Student: The target is a bacterial carboxymuconolactone decarboxylase family protein: MVPLPEPYRRFQEEYAQVWRAYDALGSAAHGAGPLDERSRALVKLGIAIGAQHEGAVHSHVRKALDAGVSKDEIRHAALLAVTTLGFPAMMAALTWVEDMLK

The starting design is an 83-residue minibinder: DGYFRESKRILEALGVDFDKLAEKIMDINLNEVKGKSPEERFIYLKEYFTKNAEKLFGDNSEEILKYVLEFLDNMLLDDYMFY

In silico complex, binder last:
């Protein structure tokens, strides 16, 4: 078993039941419907952008690339946020996207 | 600033081309460990940079490696936190 970074490992050990429930919920949601891997990755990236979480956007860009989504498609997902989130929030998301696409 | 910009600043101050480092990490993810779990990718990346640190970073490789491994820890932790 590979050790995760210390704060994360401590949470998994001390609150194992909470961690297992979260992991199970994530897996269930992931497999609950018919979206293919590519479509699911883009939807998850869009959710991360909407939530304005830098780490989530970084992570979901990597996951989208792994699913075969192109760099231009990922940039386009960030641009689509502008009419809902506004220009400053869209620019933040695009910056975080570009962190992973350079 | 989050860990990404902090790592970039520190590694660039140590002479590392951070854009090339990030590109190498992403290349490995897409070509060497595609489809692997986050845990398996974490092991591979840390082993790769540890084994190749002197070749990649030269005389200051021990200090540079410390910050590269910290950067990798933060990247992969996000993969676990954000399903």

How does it sit?

Tutor: The binder's fourth helix and tail lie against target Pro5, Tyr8, Tyr22 and the stretch from Gly55 to Lys63. Its first helix meets target His58, Asp99 and Met100, while its middle reaches Arg62 and Asp66. All these complexes are modelled, and every binding outcome is a prediction drawn from them, not a measurement.

Student: I can only afford variants that improve binding. Binder Asn29 grazes target Arg62 and Asp66. Does tyrosine in its place qualify?

Tutor: It qualifies; predicted binding rises greatly. Tyr29 rests against Arg62, probably because a broad ring suits arginine's flat charged group. This becomes the parent sequence, the base for further substitutions.

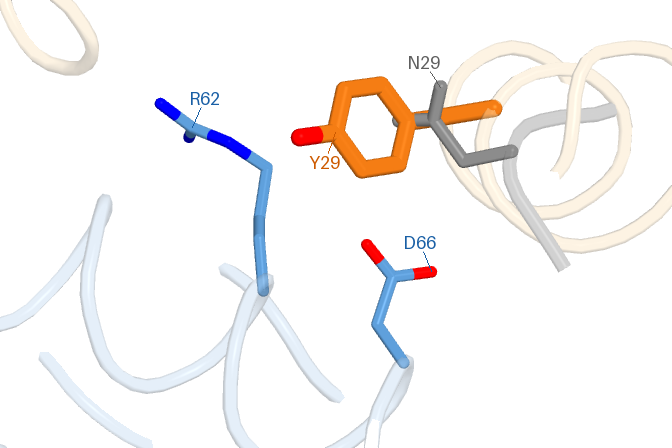
Tyrosine (orange) in place of binder Asn29 (gray), with target Arg62 and Asp66 (blue). Throughout, dashed lines are the polar contacts of just the one model drawn; the discussion ignores those that don't recur across predictions.

Student: The next round puts phenylalanine in place of Leu76, which has no lasting contact, and glutamine in place of Tyr83, which touches target Tyr22, Asp23, Gly26 and Lys44. Does that weaken or strengthen binding?

Tutor: It strengthens predicted binding, and both join the parent sequence. Phe76 covers target Leu4, Pro5 and Tyr8, Gln83 keeps Tyr22 and Asp23, and binder Glu39 gains contacts with Leu4 and Tyr8. Burying that nonpolar patch may explain it, though neither substitution is tested alone.

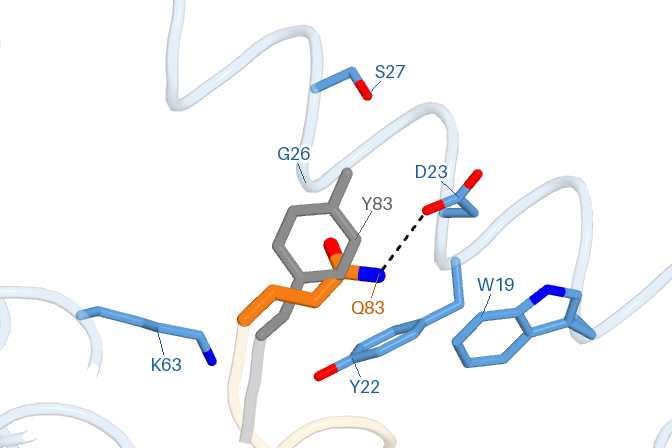
Glutamine in place of Tyr83, with target Tyr22, Asp23 and Gly26.

Student: Binder Phe4 lies against target His58, Asp99 and Met100, and Tyr29 against Arg62. What do tyrosine in place of Phe4 and glutamate in place of Tyr29 do to the complex's strength?

Tutor: They weaken it in the model. Tyr4 keeps its neighbours and hydrogen-bonds to Asp99's backbone, but Glu29 hardly reaches Arg62. Opposite charge seems a poor replacement for ring packing.

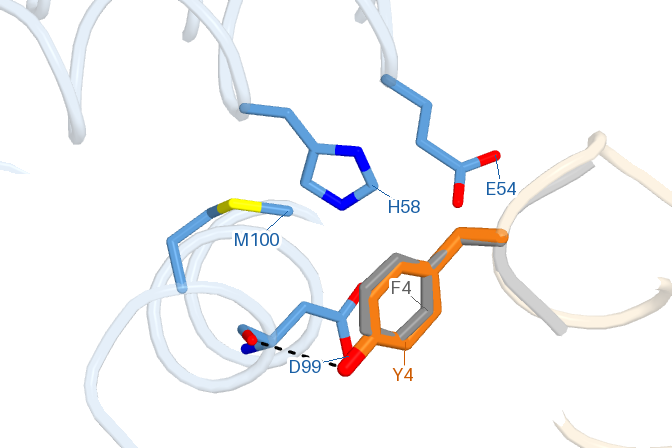
Tyrosine in place of Phe4, with target His58, Asp99 and Met100.

Student: Does valine in place of Ile43, which touches target Leu4, make a weaker binder?

Tutor: No, predicted binding is about unchanged, so the parent sequence stays. Val43 only brushes target Val2, suggesting that the Leu4 contact contributes little.

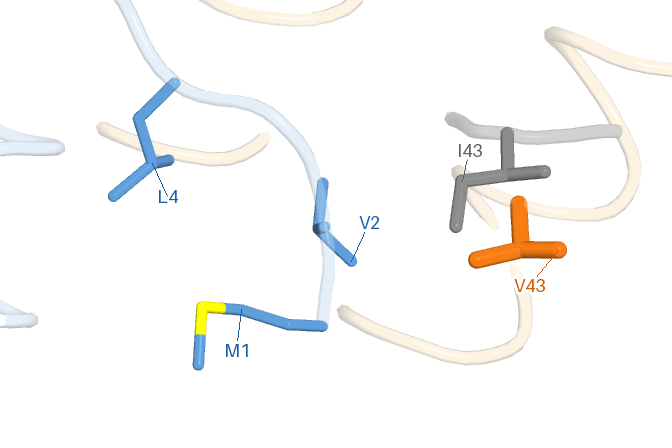
Valine in place of Ile43, with target Val2 and Leu4.

Student: Take asparagine in place of Phe4, on target His58, Asp99 and Met100, and tyrosine in place of Phe76, on Leu4, Pro5 and Tyr8. The predicted consequence?

Tutor: Decline, a large one. Asn4 merely skims His58, while Tyr76 shifts to target Val2 and Leu4. Both nonpolar patches probably lose cover.

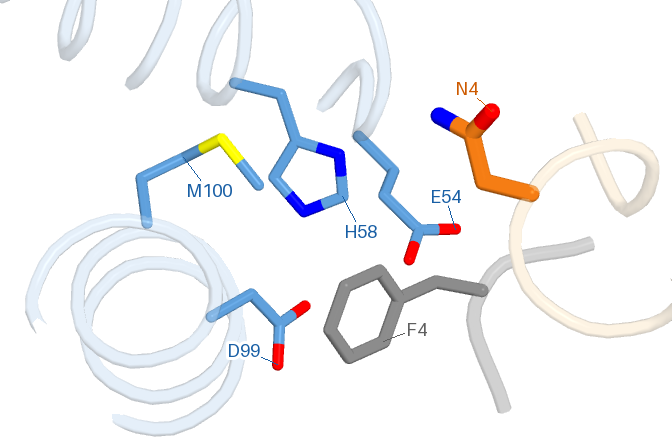
Asparagine in place of Phe4, with target His58, Asp99 and Met100.

Student: Binder Lys34 and Arg41 both form salt bridges with target Asp66. Do arginine in place of Lys34 and histidine in place of Arg41 earn room in my budget?

Tutor: They don't; computed binding goes down. Arg34 hydrogen-bonds to the backbone of target Leu65 and Asp66, and His41 makes no stable contact. Losing both bridges is the likely cost.

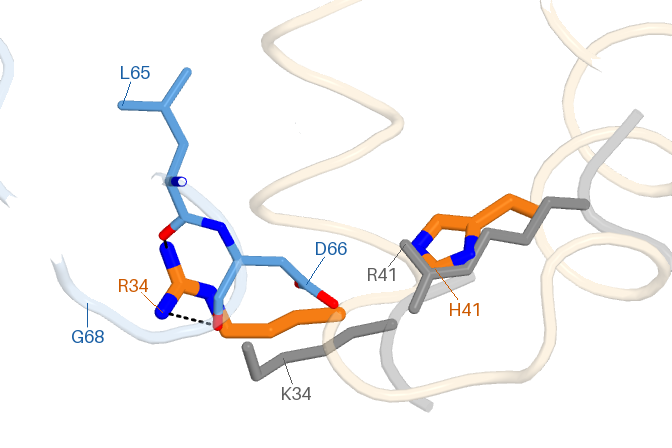
Arginine in place of Lys34 and histidine in place of Arg41, with target Leu65 and Asp66.

Student: Now leucine in place of Lys34, that partner of target Asp66, and tryptophan in place of Ile43, on target Leu4. Weaker or stronger?

Tutor: Weaker, by prediction. Leu34 cannot pair with Asp66, Trp43 lies on target Val2, and binder Glu39 leaves Leu4 and Tyr8. Any of these could contribute.

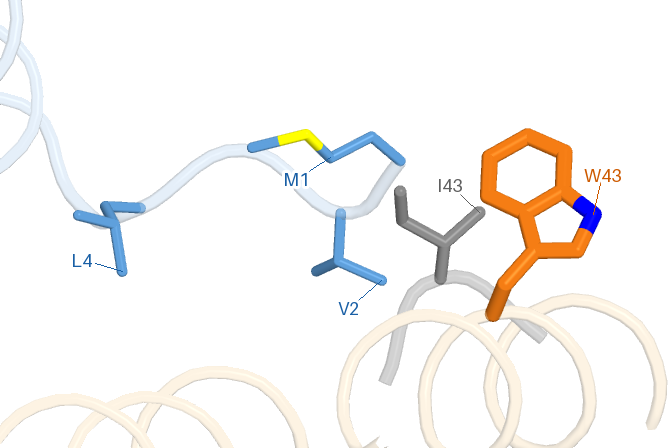
Tryptophan in place of Ile43, with target Val2 and Leu4.

Student: Binder Asp73 touches target Pro5, and Gln83 meets Tyr22 and Asp23. How do tryptophan in place of Asp73 and aspartate in place of Gln83 affect the complex?

Tutor: They are expected to weaken it. Trp73 spreads across target Val2 to Pro5, but binder Glu39 loses its hold on Leu4 and Tyr8. Asp83 makes only a backbone hydrogen bond to target Lys44, perhaps because Asp23 repels it.

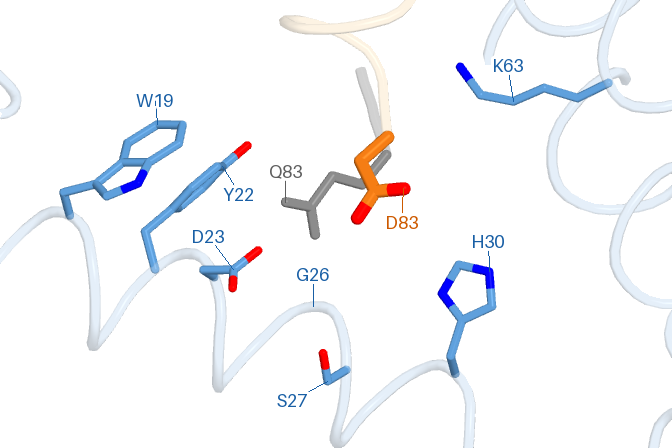
Aspartate in place of Gln83, with target Tyr22 and Asp23.

Student: Binder Asp79 hydrogen-bonds to target Ser59 and forms a salt bridge with Arg62. Does phenylalanine in its place weaken binding?

Tutor: Yes, predicted binding is far weaker. Phe79 contacts target Lys63 instead, and binder Tyr29 comes off Arg62. This polar site apparently needs the carboxylate.

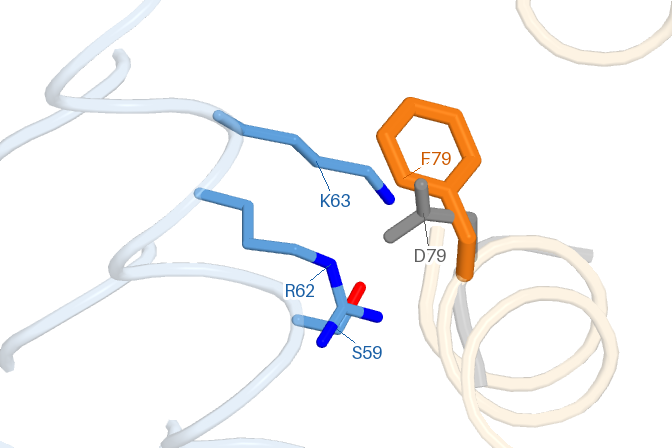
Phenylalanine in place of Asp79, with target Ser59, Arg62 and Lys63.

Student: Give me a verdict on tryptophan in place of that same Asp79, plus phenylalanine in place of Asp73, on target Pro5.

Tutor: Decline, predicted to be steep. Trp79 leans on target Arg62 and Lys63, and Phe73 on Leu4 and Pro5. Again, packing seems unable to repay the lost salt bridge and Ser59 bond.

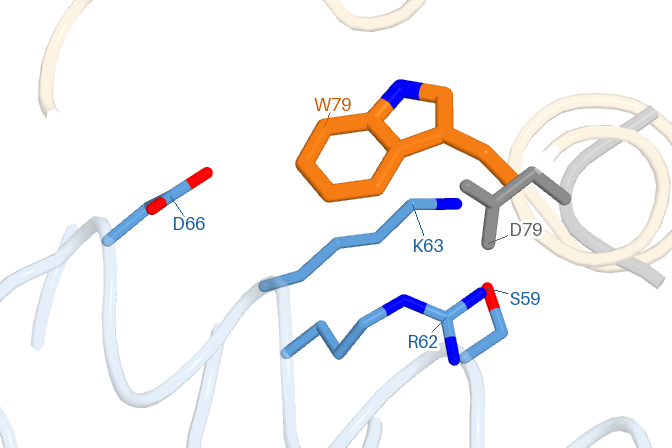
Tryptophan in place of Asp79, with target Ser59, Arg62 and Lys63.

Student: Binder Gly2 grazes target Glu54, and Tyr3 grazes His58. Are asparagine in place of Gly2 and phenylalanine in place of Tyr3 worth paying for?

Tutor: No; modelled binding falls. Asn2 settles against Glu54, Phe3 has no consistent partner, and binder Glu39 loses Leu4 and Tyr8. The local contacts don't explain the drop.

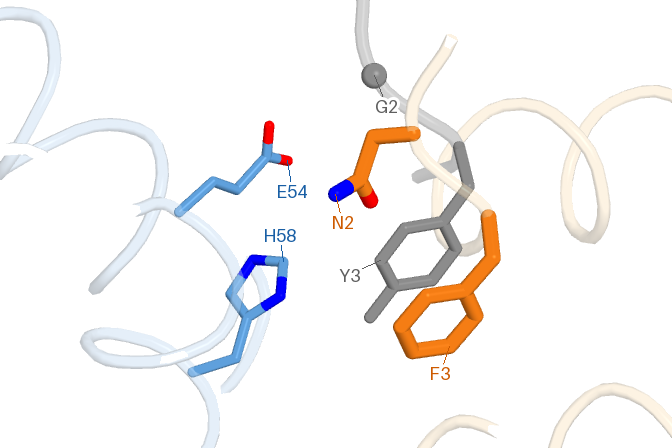
Asparagine in place of Gly2 and phenylalanine in place of Tyr3, with target Glu54 and His58.

Student: Consider phenylalanine in place of Leu30, on target Leu65 and Asp66, with methionine in place of Lys34, paired with Asp66. Does binding weaken or strengthen?

Tutor: It weakens in the prediction. Phe30 touches target Arg62 and Leu65, while Met34 loses touch. Giving up the charge pair plausibly hurts, though this round doesn't isolate it.

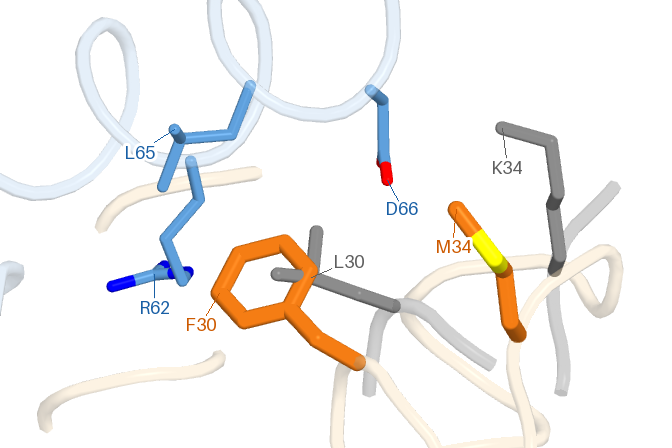
Phenylalanine in place of Leu30 and methionine in place of Lys34, with target Arg62, Leu65 and Asp66.

Student: Binder Arg41 pairs with target Asp66, and Tyr80 rests on Tyr8 and Trp19. What do lysine in place of Arg41 and valine in place of Tyr80 do to the complex?

Tutor: They are predicted to strengthen it, and both enter the parent sequence. Lys41 keeps the bridge and Val80 keeps Tyr8, while binder Gly35 and Asp79 gain backbone hydrogen bonds to target Asp66 and Lys63, respectively. The smaller side chains may together allow closer seating.

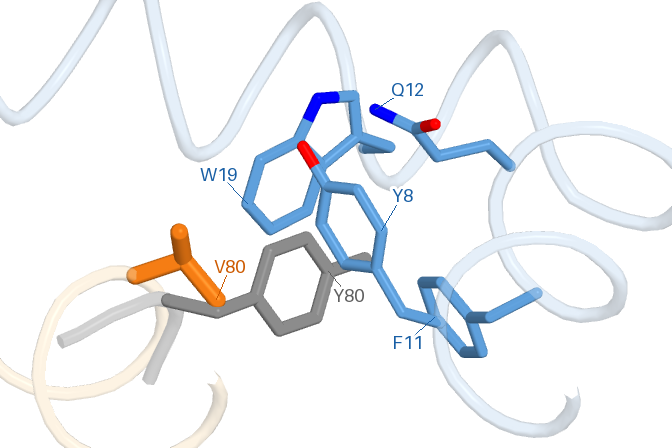
Valine in place of Tyr80, with target Tyr8 and Trp19.

Student: Take tyrosine in place of Phe4, on target His58, Asp99 and Met100, and arginine in place of Gln83, on Tyr22 and Asp23. Is the binder weaker?

Tutor: No, computed binding holds about level, and neither is kept. Tyr4 bonds to Asp99's backbone, and Arg83 adds a salt bridge to Asp23 and a hydrogen bond to target Ser27. These may only repay the cost of shedding water.

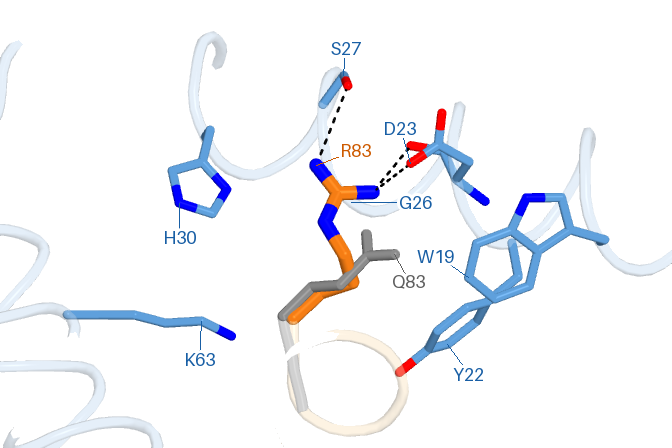
Arginine in place of Gln83, with target Tyr22, Asp23 and Ser27.

Student: What is the effect of histidine in place of Asp19, which brushes target Lys102?

Tutor: None, or nearly none, is predicted. His19 lies against Lys102, probably too peripheral a contact to matter.

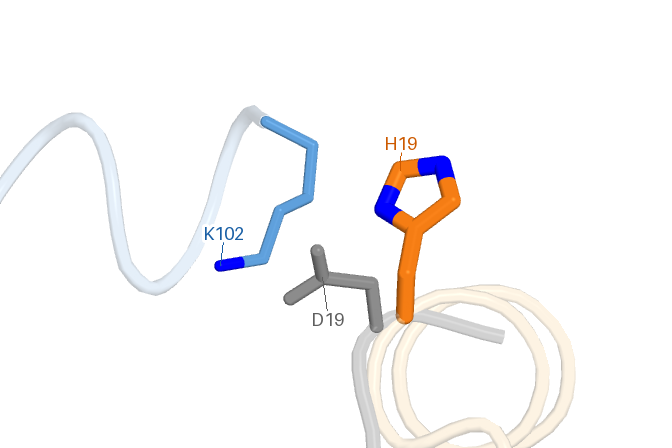
Histidine in place of Asp19, with target Lys102.

Student: Should my budget cover tyrosine in place of Phe4, on the target's His58 patch, with arginine in place of Tyr29, on Arg62?

Tutor: No; expected binding drops. Tyr4 makes its backbone bond again, but Arg29 brings positive charge beside Arg62, and several contacts with target Asp66 vanish. Since Tyr4 also appears in a neutral round, Arg29 is the likelier cause.

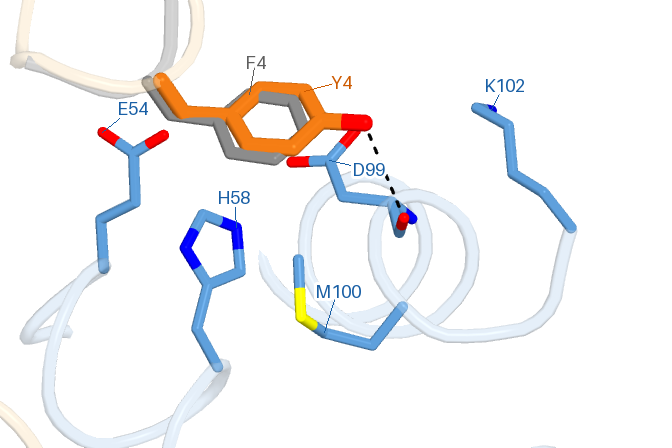
Tyrosine in place of Phe4, with target His58, Asp99 and Met100.

Student: What about proline in place of binder Glu23, which skims target Lys102, and methionine in place of Leu77, on target Pro5 and Tyr8? Weaker or stronger?

Tutor: Neither; predicted binding is roughly steady. Both keep the same contacts, and methionine presumably supplies similar nonpolar bulk.

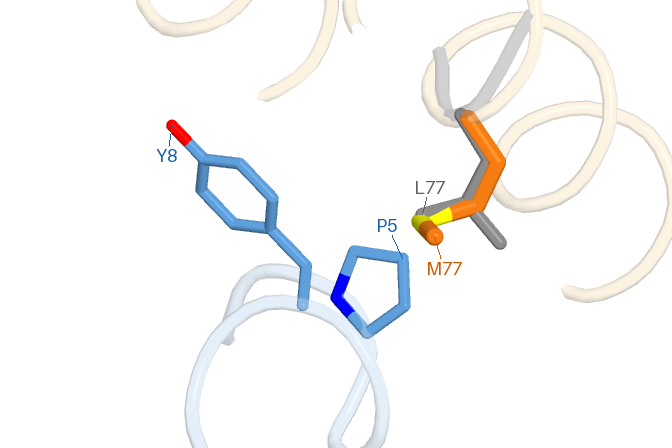
Methionine in place of Leu77, with target Pro5 and Tyr8.

Student: Pair methionine in place of that same Leu77 with tryptophan in place of Phe82, which sits on target Gly55 and Ala56. What happens to the complex's strength?

Tutor: Nothing notable in the model. Met77 keeps its partners, and Trp82 trades Gly55 for target His53. Its backbone still bonds to target His60 and Lys63, which may explain the tolerance.

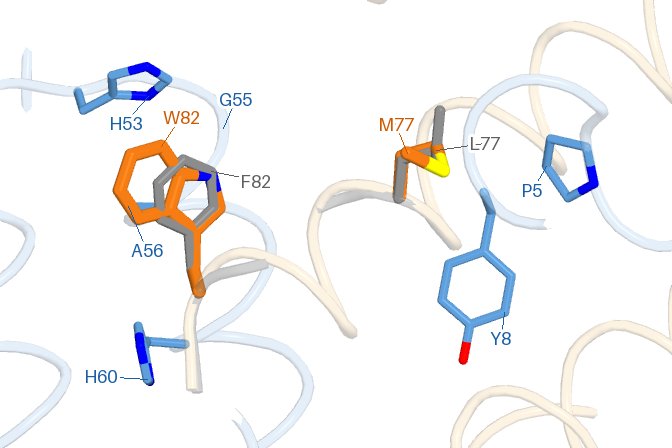
Tryptophan in place of Phe82 and methionine in place of Leu77, with target Pro5, Tyr8, His53 and Ala56.

Student: Does phenylalanine in place of Asp73, on target Pro5, make a weaker binder by itself?

Tutor: Yes, it is predicted to be weaker. Phe73 touches target Pro5 and Tyr8, but binder Phe76 and Leu77 lose Pro5. The ring seems to crowd out its neighbours.

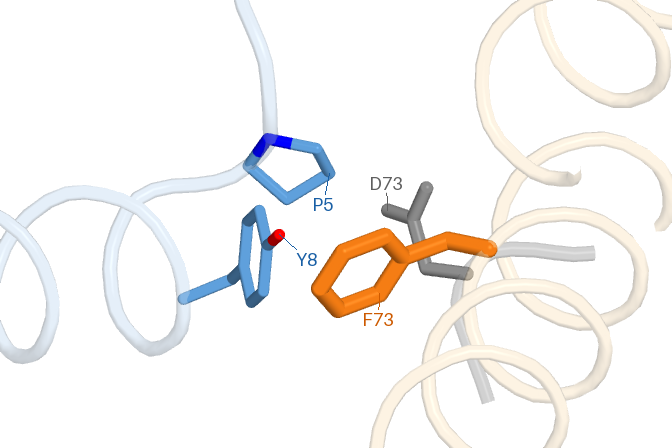
Phenylalanine in place of Asp73, with target Pro5 and Tyr8.

Student: Which design ranks highest overall?

Tutor: The one carrying Tyr29, Lys41, Phe76, Val80 and Gln83, predicted to bind far better than the start: DGYFRESKRILEALGVDFDKLAEKIMDIYLNEVKGKSPEEKFIYLKEYFTKNAEKLFGDNSEEILKYVLEFLDNMFLDDVMFQ

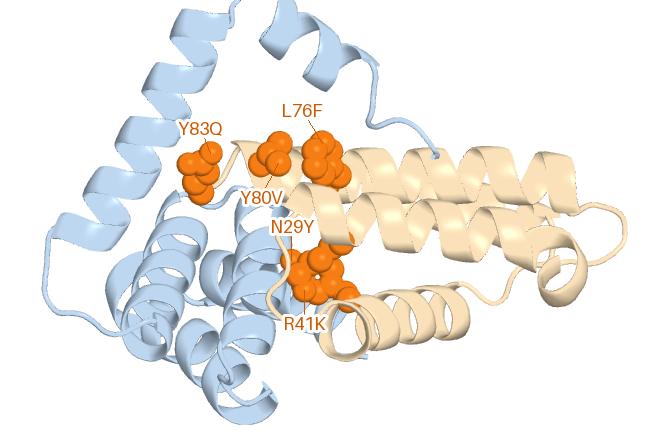
The final complex, with the target pale blue, the binder pale orange and side chains that differ from the start as orange spheres.

Student: What does this target want from a binder?

Tutor: Most clearly, the predictions favor surrounding target Arg62 with an aromatic ring at binder position 29 and a carboxylate at 79, which also reaches Ser59. Paired substitutions suggest keeping an aromatic at 4 against target His58 and Met100, phenylalanine at 76 over Leu4, Pro5 and Tyr8, and positive side chains at 34 and 41 for Asp66. Valine fits at binder position 80, and glutamine or arginine at 83 suits target Asp23. Conservative changes at binder positions 43, 77 and 82 appear tolerated.

The predictions disfavor large rings at binder positions 73 and 79 and, less certainly, charge at 29, a small polar residue at 4 or an acid at 83. They favor preserving the existing packing and charge pairs over adding contacts at their expense.